# A nanobody against a DPANN thioredoxin-like fold protein

The surface we are looking at is mostly helix, flanked by strand and loop, and it mixes aromatic and aliphatic side chains with charged ones. It belongs to a thioredoxin-like fold domain-containing protein from the DPANN group, and the binder covering it is a nanobody.

Here is the target: MKVKIFTKDECPNCPQAKDIGEKLETEGHNIEYYNISTIDGLTESSFYRIMSTPSILITEDDNKERNAWRSTLPSITEIRKVLAK

And here is the starting nanobody: QVQLQESGGGLVQAGGSLRLSCAASGRTSSIYAMGWFRQAPGKEREFVAAIRWSGGTTKYVDSVKGRFTISRDNSKNTVYLEMNSLKPEDTAVYYCGATVRIITSSGRPVFEGYWGQGTQVTVSS

Predicted complex (target, then binder):
């Protein structure tokens, strides 16, 4: 599974999402960061209809969506429960 | 280090069809996704359609579903946009975009994007 973290430039709540990503990365999880202000981030956000930032998405390795938090950031515990399945 | 060359734009009457092509060259083995964006005068560039290079999963903006089809030819590193039932509101410069996935020395993936030069599509009533 992969964790995809969507941010943008000038995003007040994005530092909290990046902190979650860093903690999960130290636990050995596969974390991908996407800035929707860039073409690569905009393209990826379009695949999953990410309309706001920060957003966190969990996909299978083949990019199939498993879980998404598109409006409110989850706790890291909520994310860990999905990754443990 | 990826170059994109669009073609196939032009002038067409409403209800008509066009096929856009975008050929990628350079370091194409790293291509992760390709897609089409468009920009009408006075508006921001907006998403139209994209295709995953691996597996071929597609996504479209709602306003073009059922009318536009994105496809790829891996042997030519080319993406296509078949546009049918064109409307005057489809008038825009259409840009090809490509996303590449790069693995850094730390093993962490980093993504980069490239634009083509754009091709004009004009739909007259």
């Amino acid at each position: 599974m992969k964790v995809k973290i969507f941010t943008k430039d000038e995003c007040p709540n994005c530092p909290q999402a990046k902190d979650i990503g860093e903690k999960l990365e130290t636990e050995g999880h596969n974390i991908e960061y996407y800035n929707i202000s860039t073409i690569d981030g905009l393209t990826e956000s379009s695949f999953y209809r990410i309309m706001s930032t920060p957003s966190i998405l969990i996909t299978e390795d083949d990019n199939k969506e498993r879980n998404a938090w598109r409006s409110t950031l989850p706790s890291i515990t909520e994310i860990r429960k999905v990754l443990a399945k | 280090q990826v170059q994109l060359q669009e073609s196939g734009g032009g002038l067409v009457q409403a209800g008509g069809s066009l096929r856009l092509s975008c050929a990628a060259s350079g370091r194409t083995s790293s291509i992760y996704a390709m897609g089409w964006f468009r920009q009408a005068p006075g508006k921001e560039r907006e998403f139209v359609a994209a295709i995953r290079w691996s597996g071929g999963t597609t996504k479209y903006v709602d306003s073009v579903k059922g009318r536009f089809t994105i496809s790829r030819d891996n042997s030519k590193n080319t993406v296509y946009l078949e546009m049918n039932s064109l409307k005057p509101e489809d008038t825009a410069v259409y840009y090809c975009g490509a996303t590449v996935r790069i693995i850094t020395s730390s093993g962490r993936p980093v993504f980069e994007g490239y634009w083509g030069q754009g091709t004009q599509v004009t739909v007259s009533s």

Numbering runs sequentially along each chain, with no antibody scheme. Every structure and every effect on binding here is computed, not measured.

At the start, the binder's Ala33, Ala50, Arg52 and Lys59 gather around the target's Phe47. CDR3 lies against the target's Glu32, Tyr33, Tyr34 and Asp40, while framework aromatics cover its Ile39, Leu42, Thr43 and Ser46. Each variant is made from the best design so far, which I call the baseline, and compared with it. Swaps always refer to the binder.

Variant 1. The predicted effect of A98I, in CDR3, is an improvement in binding. Alanine only grazes the target's Ile39, and so does isoleucine. The larger, branched side chain may steady the base of the loop, but the contacts themselves offer no explanation. A98I joins the baseline.

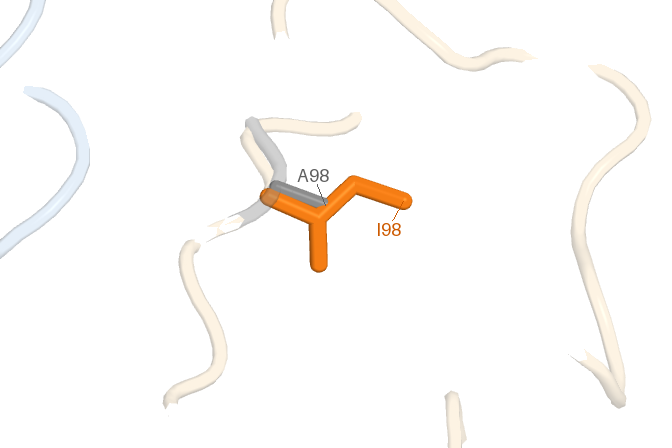
A98I, with no target residue near enough to draw; in the close-ups, old side chains are gray, new ones orange and target residues blue. These views use one predicted model apiece and draw its polar contacts as dashes; the discussion ignores those that don't recur across predictions.

Variant 2. For T99S, next door in CDR3, the computed binding outlook is strongly negative. Threonine rests against the target's Asp40, and with serine the nanobody cannot be placed reliably. Serine keeps the hydroxyl and gives up only a methyl group, so the size of the drop is hard to explain. The baseline stands.

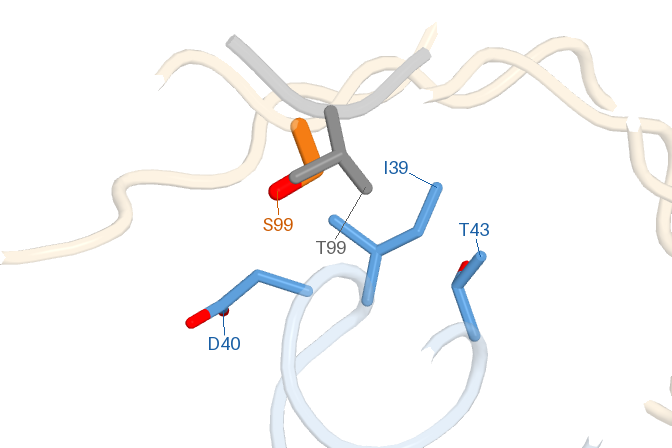
T99S, beside the target's Ile39, Asp40 and Thr43.

Variant 3. If E112R is introduced into CDR3, binding is expected to stay about the same. Both side chains merely brush the target's Asp40. Elsewhere, the backbone of the binder's Gly113 gains a hydrogen bond to that aspartate, while the binder's Ala33 loses its contact with the target's Phe47, and perhaps the two cancel. The swap is not kept.

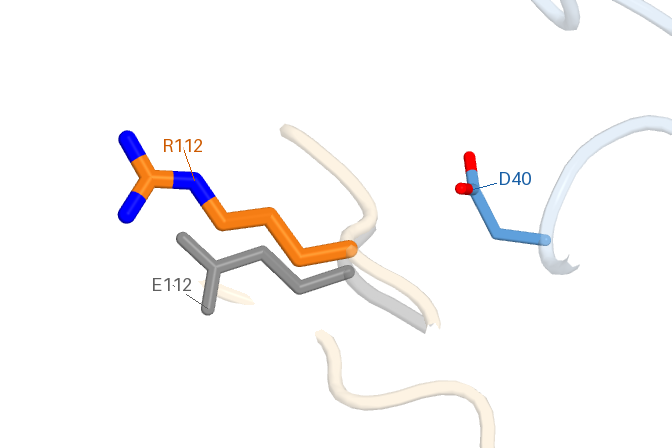
E112R, beside the target's Asp40.

Variant 4. The Y114N swap, at the end of CDR3, leaves predicted affinity about where it was. Tyrosine and asparagine each make only glancing contact with the target's Ile39, which suggests that the ring contributes little here. The baseline is unchanged.

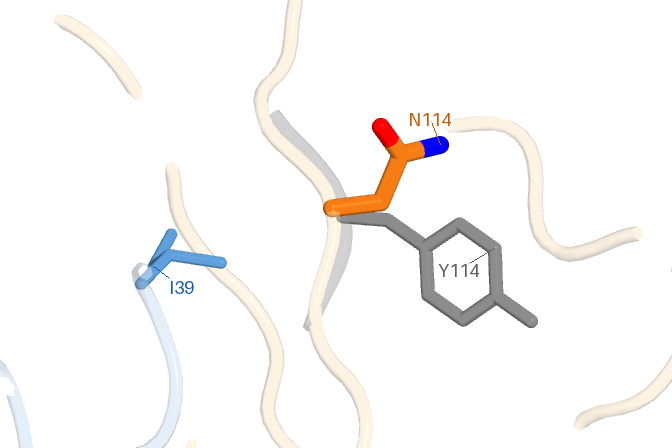
Y114N, beside the target's Ile39.

Variant 5. Judged against the baseline, the modelled effect of R108H in CDR3 is a reduction in binding. This arginine, which lay against the target's Tyr33 in the starting design, forms a salt bridge with the target's Glu25 in the baseline. Histidine holds no lasting contact, probably because it is shorter and mostly uncharged. We keep arginine.

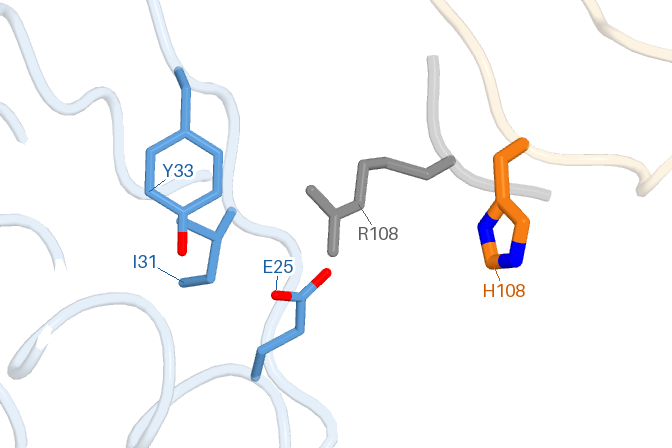
R108H, with the target's Glu25, Ile31 and Tyr33.

Variant 6. For R108G, at the same position, the predicted outlook for binding is sharply negative. Glycine has no side chain to offer the target's Glu25, and no dependable binding arrangement emerges. Beyond removing the salt bridge, it may also loosen the loop. Arginine stays.

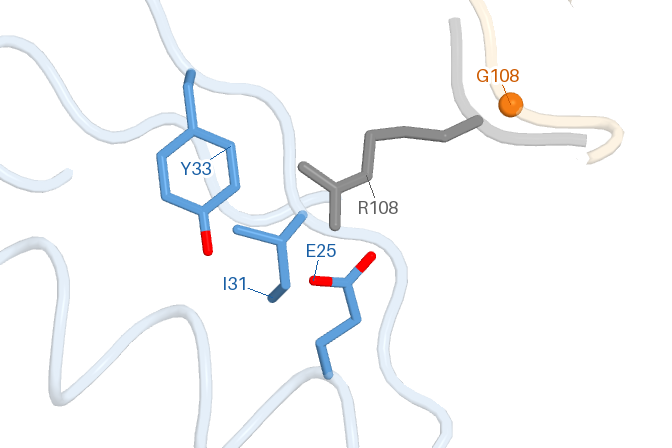
R108G, laid onto the baseline's pose, with the target's Glu25, Ile31 and Tyr33.

Variant 7. If K59G goes into CDR2, binding is predicted to weaken greatly. Lysine lies against the target's Phe47 and Arg49, despite sharing that arginine's positive charge. Glycine removes both the repulsion and the packing, and the binder's placement becomes uncertain, so I infer that the packing matters more. We keep lysine.

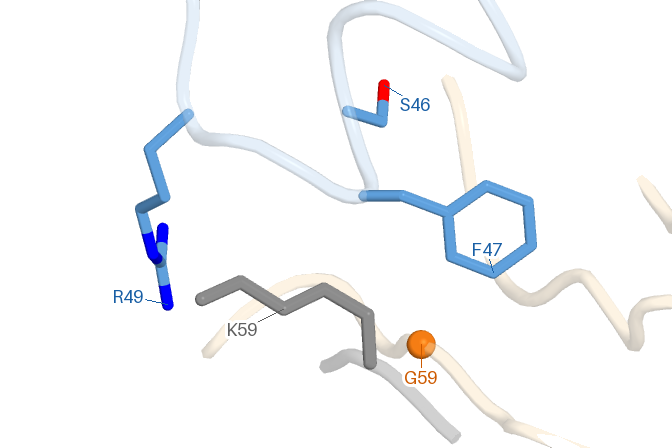
K59G, with the target's Ser46, Phe47 and Arg49.

Variant 8. The K59F swap severely compromises computed affinity. A ring could in principle stack against the target's Phe47 or Arg49, yet no convincing complex forms. Taken with glycine, this suggests that the site suits a long, flexible chain, for which rigid bulk is no substitute. Lysine stays.

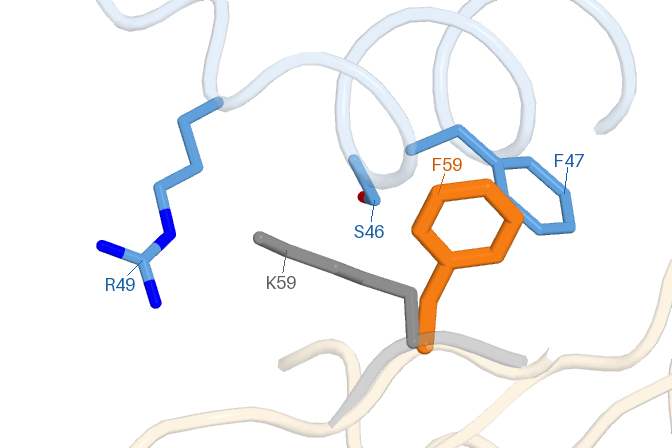
K59F, laid onto the baseline's pose, with the target's Ser46, Phe47 and Arg49.

Variant 9. The combined effect of A50I, I51N and R52L in CDR2 and T99K in CDR3 is a large reduction in predicted binding. In the baseline, the binder's Ala50 presses on the target's Phe47, which the binder's Ile51 just skims, and the binder's Thr99 meets the target's Asp40. The binder's Arg52 does several jobs on the target: a salt bridge to Glu44, a hydrogen bond to Tyr48, and packing against Phe47 and Asn63, all despite the positive Lys4 nearby. Leucine cannot make those polar bonds, but with four swaps and no reliable pose, we cannot assign the blame. None is kept.

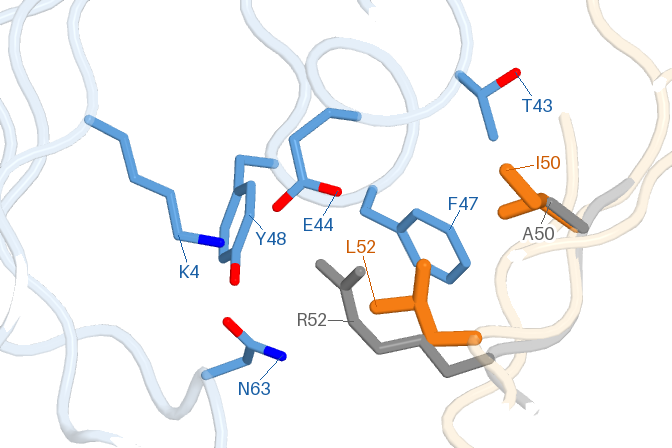
R52L and A50I, laid onto the baseline's pose, with target residues including Glu44, Phe47 and Tyr48.

Variant 10. For Y32N and A33D in CDR1, with I98A and E112Y in CDR3, the modelled binding outlook is negative. The binder's Asn32 loses tyrosine's hydrogen bond to the target's Asn63. Its Asp33 touches the target's Thr43 and Phe47 but brings negative charge close to the target's Glu44, and its Arg52 lets go of the target's Tyr48 and Asn63. Binder positions 98 and 112 stay marginal, while its Thr99 gains contact with the target's Ile39. Repulsion, lost bonds and the undoing of A98I could all contribute. The baseline stands.

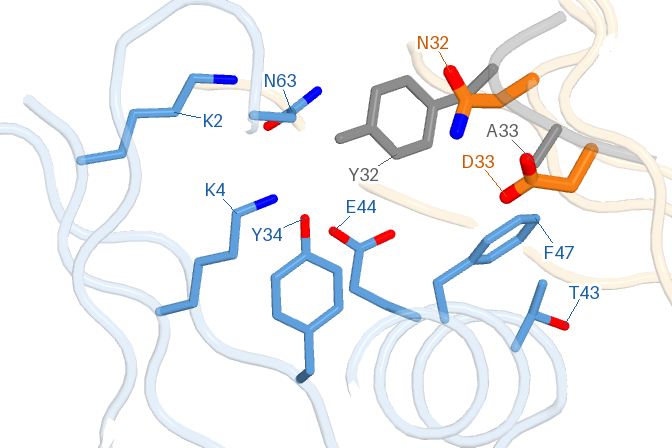
A33D and Y32N, with target residues including Thr43, Glu44, Phe47 and Asn63.

Variant 11. If E112Q is introduced alone, binding is expected to weaken. Glutamine, like glutamate, hardly reaches the target's Asp40. You might expect removing a negative charge near an aspartate to help, and the contacts do not tell us why it hurts. The swap is dropped.

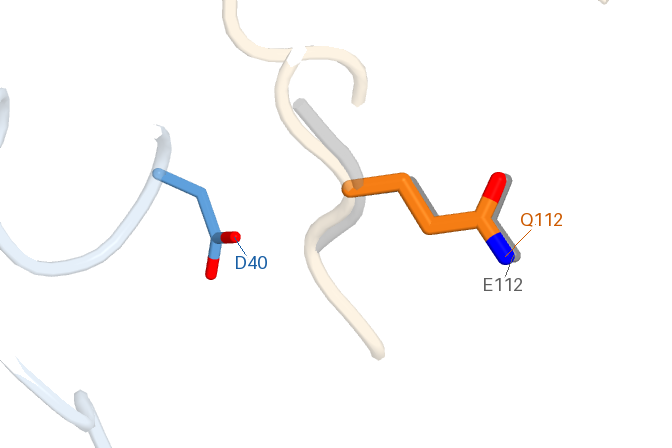
E112Q, beside the target's Asp40.

Variant 12. Together, R52K in CDR2 and G97A, F111L and Y114R in CDR3 cut predicted affinity sharply. The variant finds no settled position on the target. Binder positions 97 and 114 have little or no contact in the baseline, whereas its Arg52 has the network we just saw and its Phe111 lies across the target's Glu32, Tyr34 and Asp40. Those two are the natural suspects, though this variant isolates neither. Nothing carries forward.

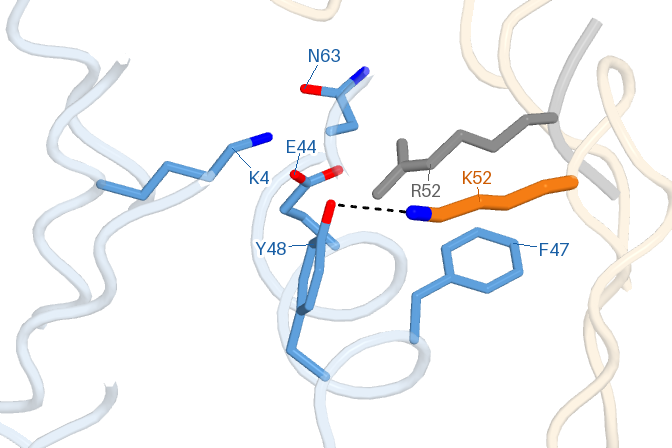
R52K, with the target's Lys4, Glu44, Phe47, Tyr48 and Asn63.

Variant 13. The computed effect of Y32F in CDR1, with I98F, G113N and Y114W in CDR3, is a steep reduction in binding. Phenylalanine lacks the tyrosine hydroxyl that could bond to the target's Asn63. The other three swaps add bulk where the binder lightly touches the target's Ile39. Crowding is plausible, but there is no trustworthy pose in which to check it. We stay with the baseline.

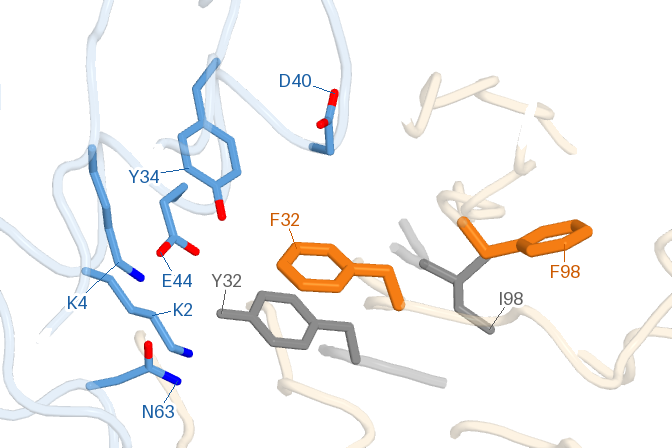
Y32F and I98F, with target residues including Tyr34, Asp40, Glu44 and Asn63.

Variant 14. For R52K by itself, the predicted binding outlook is strongly negative. The charge is preserved, yet the nanobody no longer docks convincingly. Arginine's reach and flat guanidinium group probably let it engage the target's Glu44, Phe47, Tyr48 and Asn63 at once, as lysine cannot. This swap could be enough to account for variant 12, which leaves the effect of F111L unknown. Arginine stays.

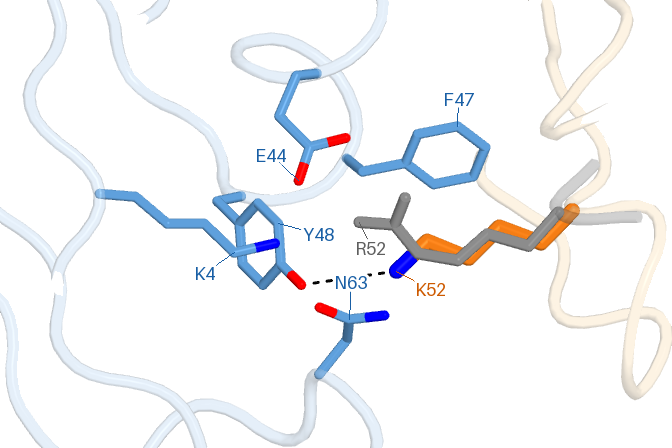
R52K alone, with the target's Lys4, Glu44, Phe47, Tyr48 and Asn63.

Variant 15. If Y32Q in CDR1, G55S in CDR2, and E112R and Y114N in CDR3 go in together, binding is predicted to improve. The binder's Gln32 gives up the hydrogen bond to the target's Asn63, so that bond appears dispensable. Its Ser55, like the glycine before it, has no persistent partner on the target, and its Arg112 and Asn114 only skim the target's Asp40 and Ile39, respectively. Those two swaps were each neutral alone, and the contacts do not explain the joint gain. All four enter the baseline.

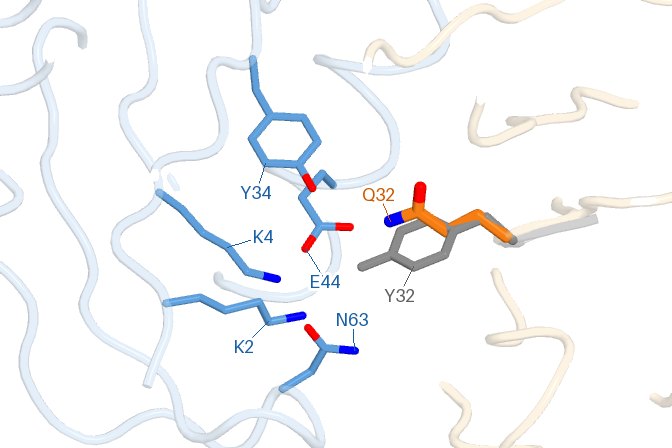
Y32Q, with target residues including Tyr34, Glu44 and Asn63.

Variant 16. The T99S swap, made on this new baseline, boosts predicted affinity. Serine keeps threonine's contact with the target's Asp40, and the backbone of the binder's Gly113 gains a hydrogen bond to the same residue. Recall that this swap did very badly in variant 2. Perhaps the smaller side chain lets CDR3 settle against the aspartate only in its altered surroundings. T99S is kept.

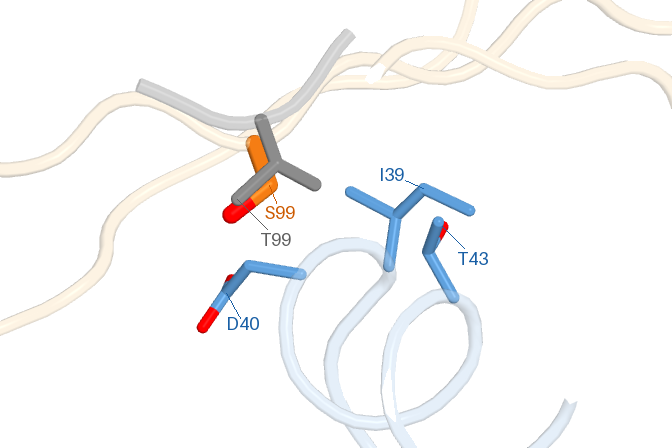
T99S, with the target's Ile39, Asp40 and Thr43.

That gives us the best design overall, carrying Y32Q, G55S, A98I, T99S, E112R and Y114N. Its predicted binding is far better than that of the starting nanobody, although confidence in the modelled interface is only moderate.

Here is its sequence: QVQLQESGGGLVQAGGSLRLSCAASGRTSSIQAMGWFRQAPGKEREFVAAIRWSSGTTKYVDSVKGRFTISRDNSKNTVYLEMNSLKPEDTAVYYCGISVRIITSSGRPVFRGNWGQGTQVTVSS

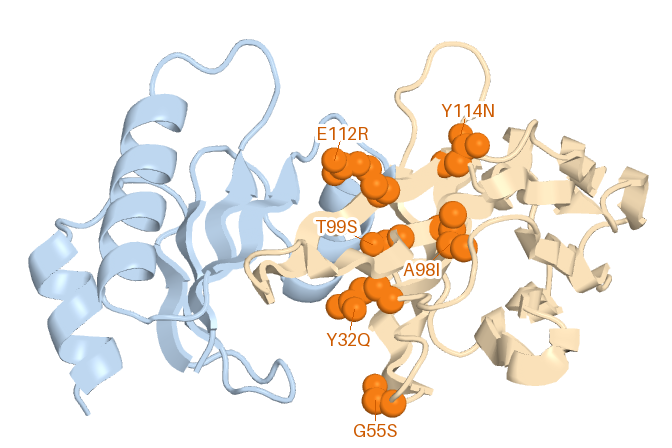
The whole final complex, with the target pale blue, the binder pale orange and side chains that differ from the start as orange spheres.

So what does this target want? The predictions favor arginine at binder position 52, spanning the target's Glu44, Phe47, Tyr48 and Asn63; a long, flexible lysine at 59, against the target's Phe47 and Arg49; and arginine at 108, reaching the target's Glu25.

Other contacts persist without having been tested singly. The binder's small Ala33 and Ala50 meet the target's Phe47, its Asp62 pairs with the target's Arg49, and its Phe111 covers the target's Glu32, Tyr34 and Asp40. Its framework aromatics, Phe37, Phe47 and Trp115, lie along the target's Ile39, Leu42 and Ser46.

Near the target's Ile39 and Asp40, the predictions favor isoleucine at binder position 98 and a small hydroxyl side chain at 99, with the backbone of the binder's Gly113 bonding to that aspartate. Serine comes out ahead at 99 only alongside the swaps at 32, 55, 112 and 114. What the predictions advise against is shortening either key arginine, even to lysine at 52, putting glycine or phenylalanine at 59, and introducing glutamine alone at 112.